The target was a phage tail fiber protein from Paenibacillus.

Target sequence: MAALTNYAEARLLNYLFRTGNVYVALYKTNPSDSNTGEEVSGGSYARQLISFGDPTQIADKGTIKNSSDVVFPVATAEWGTIAYVGVTDAATGGNLLAYKAVTNPRAVLISDRVRFLSNEFSVEID

Starting nanobody binder, numbered sequentially along the chain: EVQLVESGGGLVQPGGSLRLSCAASGRTSNIYEMGWFRQAPGKGRELVASIDLRDGDTYYPDSVEGRFTISRDNAKRMVYLQMNSLRAEDTAVYYCAAMEHTEEFSTWDYWGQGTQVTVSS

Co-folded model of the target and the binder:
């Protein structure tokens, strides 16, 4: 089985995440590789555009991080407990490109605000 | 480990003004945003103003826009809410809140004890 080089990892990350618009999506349950989880819906919830900076190597993995904050609207309904986050290729519908579990899941209630600070949303490939 | 203490509440006539203050202390280095919430008896809490401590960006819901102004004094670790043109529906307990950075996303983690604002003639 062949492993990807650092160059190939960077090329894939640039292709998947920096050649078109990609969005952060929030999930209440595990989306899995088949995108079968329950995404947040209702109220003011909408996926948010994310911009990634240049890929780098961190702990021998190709890594890409958001270059600016990702700020969700103030919640106008309960969004539930956010257990997973994902990156999609469309603001609605589309395809799930990557996802991961949230380390410390927390409930998002009416008037709560969800923010990912610059460099705190990462995708890795190795 | 972050403590927030509000002051400045009280009784005021309709059309009047009040200025609320929130003093932050403790381990404030990870606090990136502060805000004011209010809660009237029997109602849910409502965010009425917030400010990003890094760049000064502010948020107001329609219910208070143009009447309330949030501001900060980073040197004193203070956040203020100037409330003008007060109405009876502004009567509530007002809470200061702070958003701490976590490794993936931030939300409101710290809350003050609240200060009562009563608007009545």
């Amino acid at each position: 089985m062949a492993a990807l080089t650092n160059y190939a990892e960077a090329r894939l990350l640039n292709y998947l995440f920096r050649t078109g618009n990609v969005y952060v999506a929030l999930y209440k349950t595990n989306p899995s590789d088949s995108n079968t989880g329950e995404e947040v819906s209702g109220g003011s919830y909408a996926r948010q555009l994310i911009s990634f900076g240049d890929p780098t190597q961190i702990a021998d993995k190709g890594t890409i991080k958001n270059s600016s904050d990702v700020v969700f609207p103030v919640a106008t309904a309960e969004w539930g407990t956010i257990a997973y986050v994902g990156v999609t290729d469309a603001a609605t519908g589309g395809n799930l490109l990557a996802y991961k579990a949230v380390t410390n899941p927390r409930a998002v209630l009416i008037s709560d605000r969800v923010r990912f600070l610059s460099n705190e949303f990462s995708v890795e490939i190795d | 480990e972050v403590q927030l203490v509000e002051s400045g509440g009280g009784l005021v006539q309709p059309g009047g003004s009040l200025r609320l203050s929130c003093a932050a202390s403790g381990r404030t280095s990870n606090i990136y945003e502060m805000g004011w919430f209010r809660q009237a008896p029997g109602k849910g809490r409502e965010l009425v103003a917030s400010i990003d401590l890094r760049d000064g960006d502010t948020y107001y819901p329609d219910s208070v826009e143009g009447r309330f102004t949030i501001s900060r004094d980073n040197a004193k670790r203070m956040v203020y809410l100037q409330m003008n043109s007060l109405r009876a529906e502004d009567t509530a307990v007002y809470y200061c809140a702070a958003m701490e950075h976590t490794e993936e996303f931030s939300t409101w983690d710290y809350w003050g004890q609240g200060t009562q604002v009563t608007v009545s003639s």

The structures and effects described here came from a computer model's predictions, and real binding may differ.

The first design changed the binder's tyrosine 59 to lysine, and the predicted outcome was a decline in binding. Tyr59, in CDR2, had rested against the target's Val74. With lysine, the model found no reliable placement for the binder. A flexible, charged chain was probably a poor substitute for a ring on that hydrophobic spot, so Tyr59 stayed.

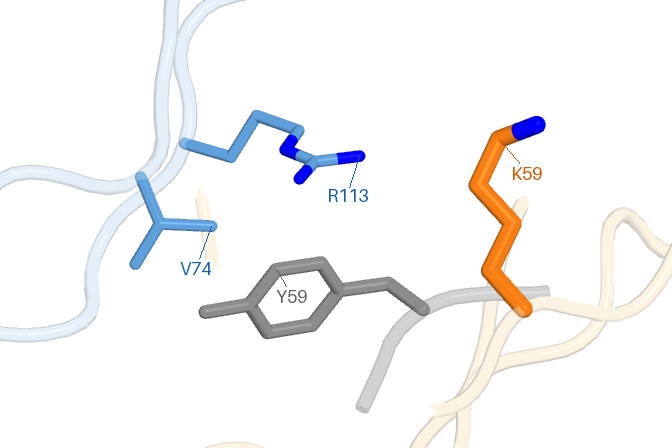
Tyrosine 59 to lysine, with the old side chain gray, the new one orange, and the target's Val74 and Arg113 blue. Dashes in these pictures mark polar contacts in a single prediction; the discussion ignores those that don't recur across predictions.

Changing glutamate 100 to lysine kept predicted binding steady. Neither side chain at this CDR3 position held a lasting contact with the target, which may explain why reversing the charge mattered so little. The starting design remained the current lead.

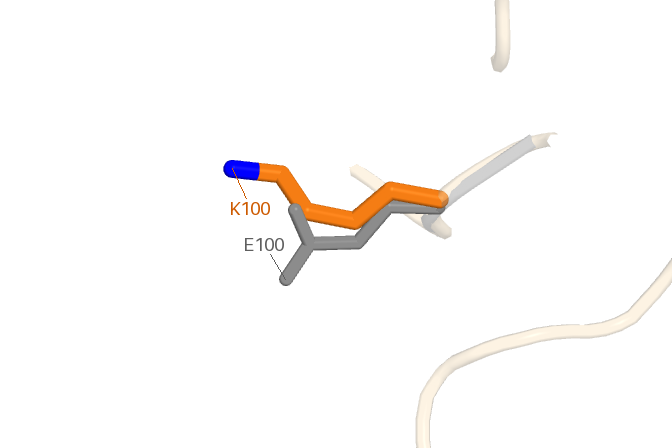
Glutamate 100 to lysine, with no target residue near enough to draw.

For modelled binding, tyrosine 32 to phenylalanine was inconsequential. Both rings lay against the target's Leu117, suggesting that this CDR1 contact did not need the hydroxyl. The change was not kept.

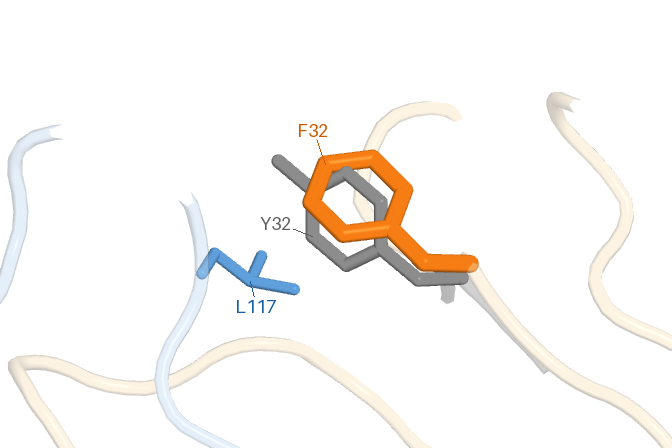
Tyrosine 32 to phenylalanine, beside the target's Leu117.

Our calculations indicated that glutamate 104 to phenylalanine favored complex formation. In CDR3, the glutamate had touched the target's Val102 and hydrogen-bonded to its Thr103. The phenylalanine settled among the target's Val85, Val102, Phe116 and Glu120, and formed a backbone hydrogen bond with its Arg115. Covering this mostly hydrophobic patch apparently outweighed the lost polar contacts. This became the current lead.

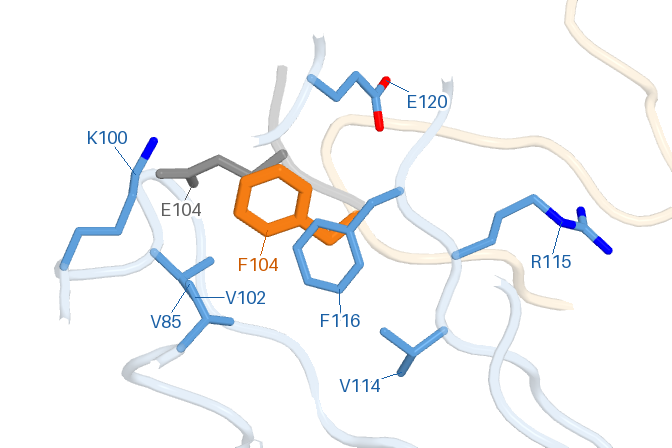
Glutamate 104 to phenylalanine, among target residues including Val85, Val102, Arg115 and Phe116.

The prediction for aspartate 52 to glutamate was a gain in binding. In the current lead, this CDR2 aspartate only grazed the target's Arg115. Glutamate, one carbon longer, formed a salt bridge with the target's Arg113, so the extra reach plausibly helped. The change was carried forward.

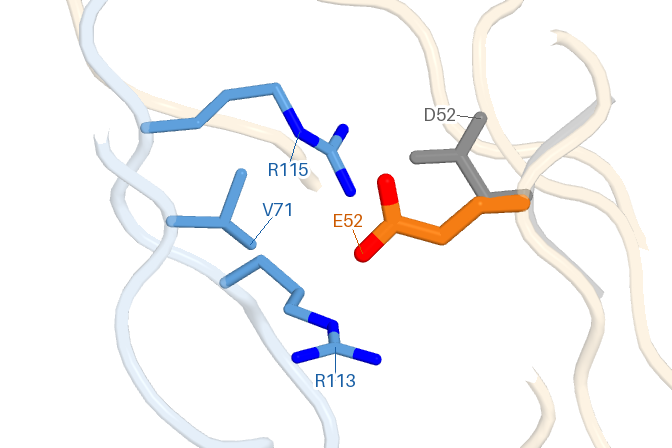
Aspartate 52 to glutamate, near the target's Val71, Arg113 and Arg115.

The next design took histidine 101 to methionine, and computed binding was essentially unchanged. Methionine preserved this CDR3 position's packing against the target's Arg115 and Leu117 but gave up a hydrogen bond to its Glu120. That bond seemed dispensable, or was offset by small gains elsewhere. His101 stayed.

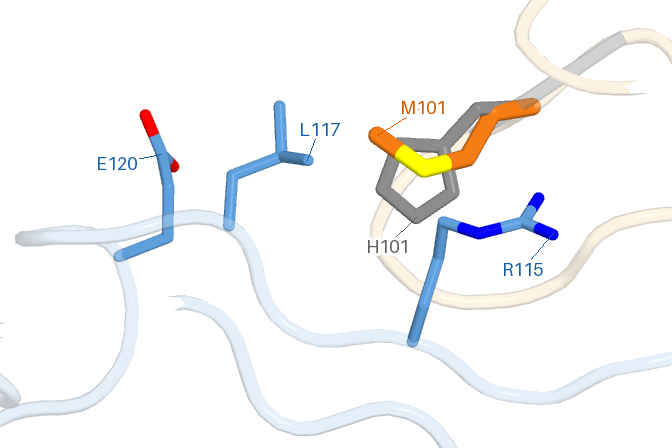
Histidine 101 to methionine, near the target's Arg115, Leu117 and Glu120.

Here glutamate 33 to aspartate left expected binding about where it was. The shorter acid in CDR1 still formed salt bridges with the target's Arg113 and Arg115, so either length seemed to serve. The current lead kept Glu33.

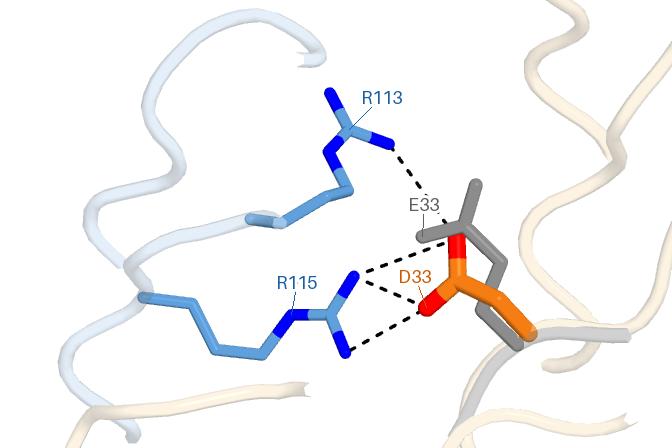
Glutamate 33 to aspartate, facing the target's Arg113 and Arg115.

For predicted binding, glutamate 33 to lysine was very harmful. Where the acid had paired with the target's Arg113 and Arg115, lysine brought a like charge, and the model no longer settled on a trustworthy complex. Together with the aspartate result, this suggested that charge mattered more than length here. The change was dropped.

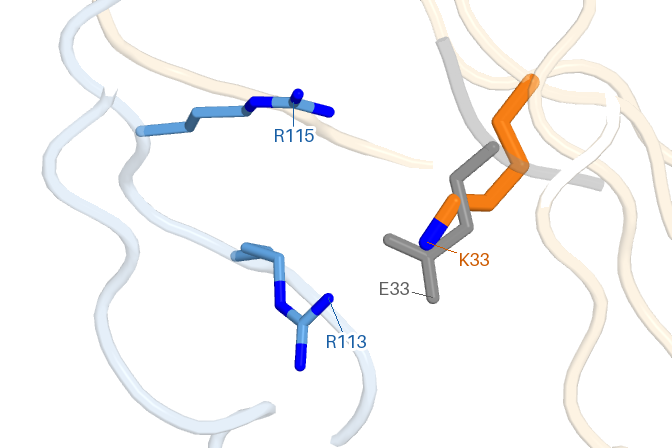
Glutamate 33 to lysine, with the target's Arg113 and Arg115.

One design combined threonine 102 to leucine, serine 106 to leucine and threonine 107 to glutamine, which our calculations indicated strongly disfavored the complex. Within CDR3, position 102 still only brushed the target's Arg106. The binder's Leu106 traded serine's hydrogen bond to the target's Arg115 for packing, while Gln107 added hydrogen bonds to the target's Asp112 and Ala107 backbone. Elsewhere, the binder's Glu33 lost its salt bridge to Arg115, and its Tyr32 left the target's Leu117. The new bonds may have come at the expense of the wider fit, but no single change could be blamed, and the set was discarded.

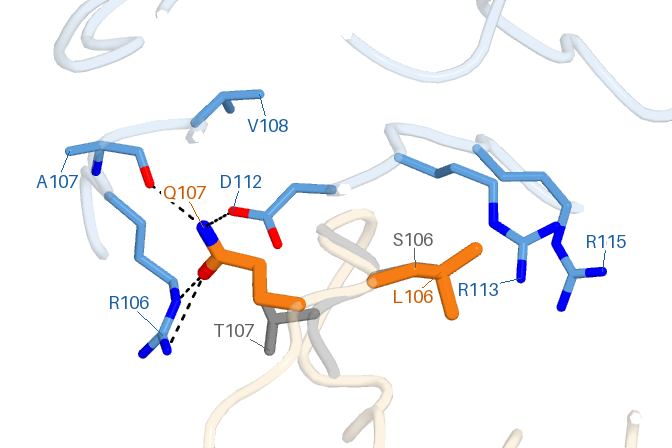
Threonine 107 to glutamine and serine 106 to leucine, near the target's Arg106, Asp112, Arg113 and Arg115.

The prediction for tryptophan 108 to glycine was a large loss of binding. This CDR3 tryptophan had pressed against the target's Ser111 and hydrogen-bonded to its backbone, whereas glycine scarcely reached the neighboring Asp112. The binder's Met99 and Glu52 also lost contacts with the target's Arg113, so the big ring probably supported its surroundings too. Trp108 stayed.

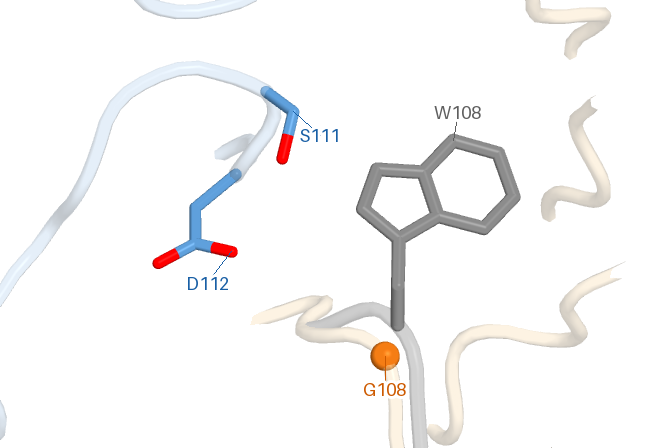
Tryptophan 108 to glycine, beside the target's Ser111 and Asp112.

Another design changed serine 50 to isoleucine, phenylalanine 104 to valine and phenylalanine 105 to lysine, and the predicted outcome was a steep decline. Ile50, in CDR2, gained packing against the target's Val74, and Val104 still touched the target's Phe116. But Lys105 lost the ring's contacts with the target's Ile82, Val102 and Val108, and put a positive charge beside its Arg106. Poorer hydrophobic cover was a likely cause, though the changes were not tested separately. None was kept.

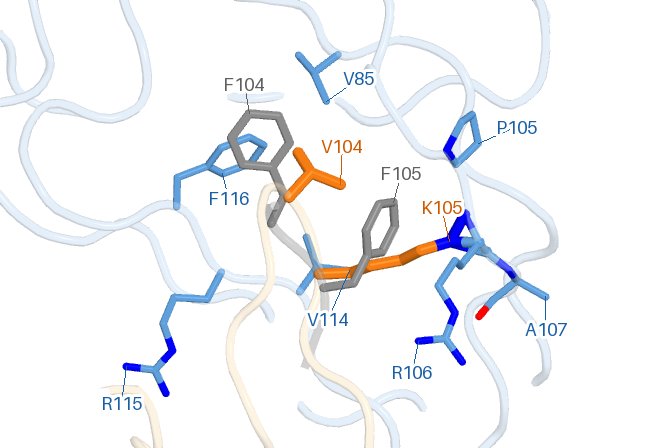
Phenylalanine 105 to lysine and phenylalanine 104 to valine, near the target's Val85, Arg106, Val114 and Phe116.

Together, glutamate 33 to aspartate, threonine 102 to leucine and serine 106 to leucine raised predicted binding. The binder's Leu106 kept the backbone hydrogen bond to the target's Arg113 and lay along that residue, Val114 and Arg115. Leu102 only skimmed the target's Arg106. Asp33 held its salt bridge to Arg115, although both it and the binder's Glu52 lost theirs to Arg113. Broader packing may have paid for those losses, but the credit belonged to the set, which became the current lead. Since both leucines had appeared in the design with Gln107, suspicion for that earlier decline fell on the glutamine, though position 33 differed as well.

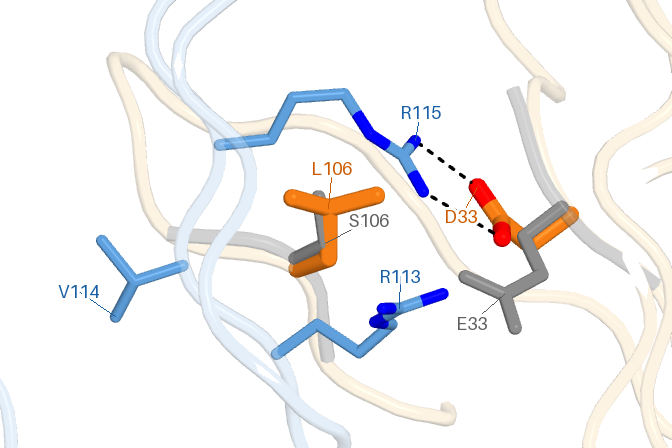
Serine 106 to leucine and glutamate 33 to aspartate, beside the target's Arg113, Val114 and Arg115.

For computed binding, returning phenylalanine 104 to glutamate was severely harmful. The backbone hydrogen bond to the target's Arg115 survived, as did contact with its Phe116, but packing against its Val85, Val102 and Val114 disappeared. This supported the idea that the ring's value lay in covering hydrophobic surface. Phe104 stayed.

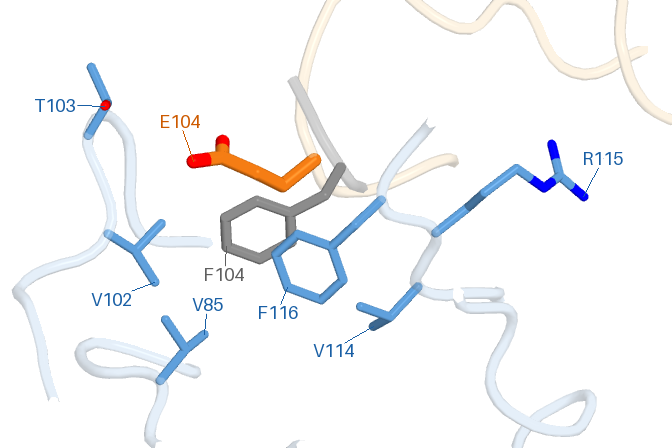
Phenylalanine 104 to glutamate, among target residues including Val85, Val102, Val114 and Phe116.

Our calculations indicated that arginine 54 to phenylalanine weighed heavily against complex formation. The CDR2 arginine had formed a salt bridge with the target's Asp69, despite lying near the target's positive Arg115. Phenylalanine found no stable partner, and the binder's Tyr32 slipped off the target's Leu117. The salt bridge probably anchored this edge of the interface, and Arg54 was retained.

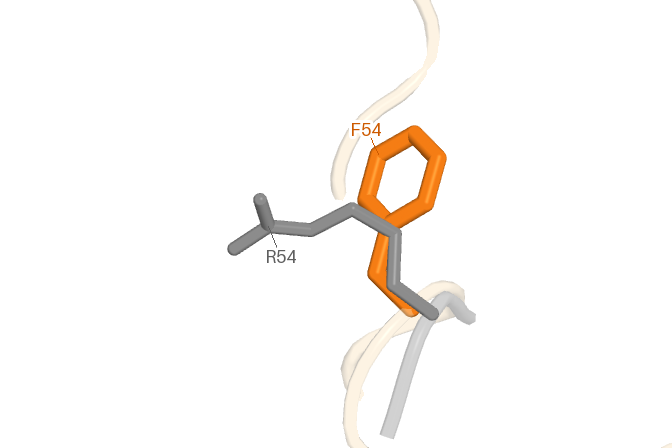
Arginine 54 to phenylalanine, with the old binder laid onto the new pose and no target residue near enough to draw.

The prediction for the binder's leucine 106 to isoleucine was a large loss. Isoleucine kept the backbone hydrogen bond to the target's Arg113 and the packing against Arg113 and Arg115, but missed Val114. Branching closer to the backbone may have spoiled the fit, although such a small contact difference only partly explained the size of the drop. The current lead kept Leu106.

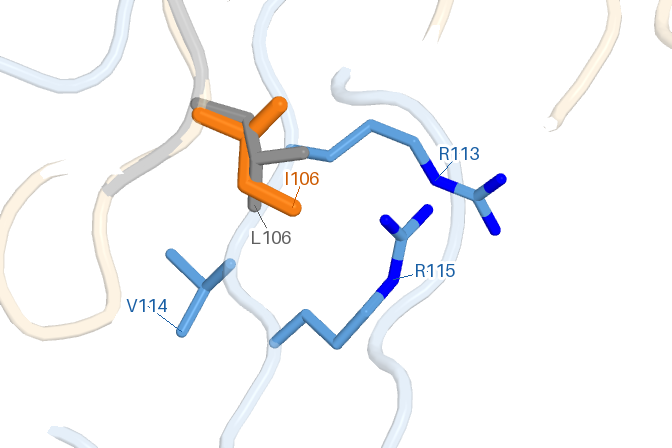
Leucine 106 to isoleucine, against the target's Arg113, Val114 and Arg115.

The next design changed aspartate 109 to arginine, and the predicted outcome was an improvement. Neither residue at this CDR3 position made a persistent contact with the target, so the contacts did not explain the gain. The change was kept.

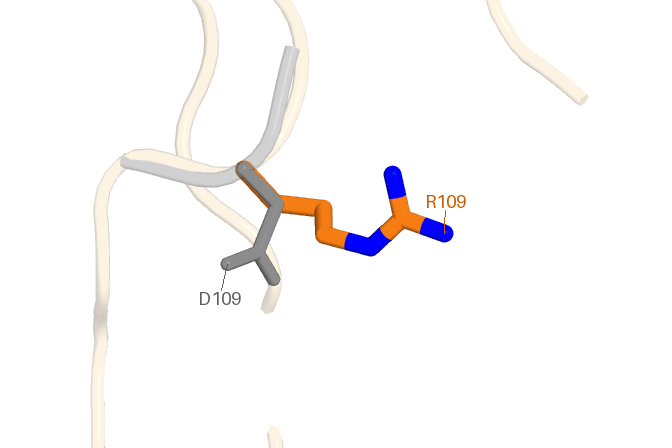
Aspartate 109 to arginine, with no target residue close enough to show.

That design was the best overall, with a confidently modelled interface and far better predicted binding than the start. It carried Asp33, Glu52, Leu102, Phe104, Leu106 and Arg109.

Final sequence: EVQLVESGGGLVQPGGSLRLSCAASGRTSNIYDMGWFRQAPGKGRELVASIELRDGDTYYPDSVEGRFTISRDNAKRMVYLQMNSLRAEDTAVYYCAAMEHLEFFLTWRYWGQGTQVTVSS

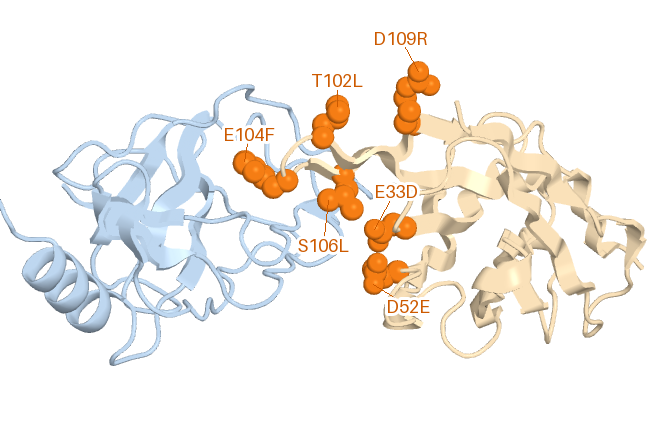
The whole final complex, with the target pale blue, the binder pale orange, and side chains that differ from the start as orange spheres.

So what did this target want? The predictions favored a CDR3 that paired its backbone with the target's Arg113 and Arg115 and covered the hydrophobic surface alongside. That meant phenylalanine at binder position 104, over the target's Val85, Val102, Val114 and Phe116, and probably another at 105, over its Ile82 and Val108. It also meant leucine rather than isoleucine at 106, and a bulky tryptophan at 108 against the target's Ser111.

Around that core, the predictions favored an acid at binder position 33 facing the target's Arg115, arginine at 54 for the target's Asp69, and tyrosine at 59 against the target's Val74. Glutamate at 52 and arginine at 109 each helped when introduced, though neither held a steady contact in the final complex. Binder positions 32, 100 and 101 tolerated the replacements tried.

The changes to avoid, by these predictions, were lysine at 33 or 59, an acid at 104, and removal of the Arg54 or Trp108 side chain. Lysine at 105 and glutamine at 107 were also suspect, though each was seen only alongside other changes.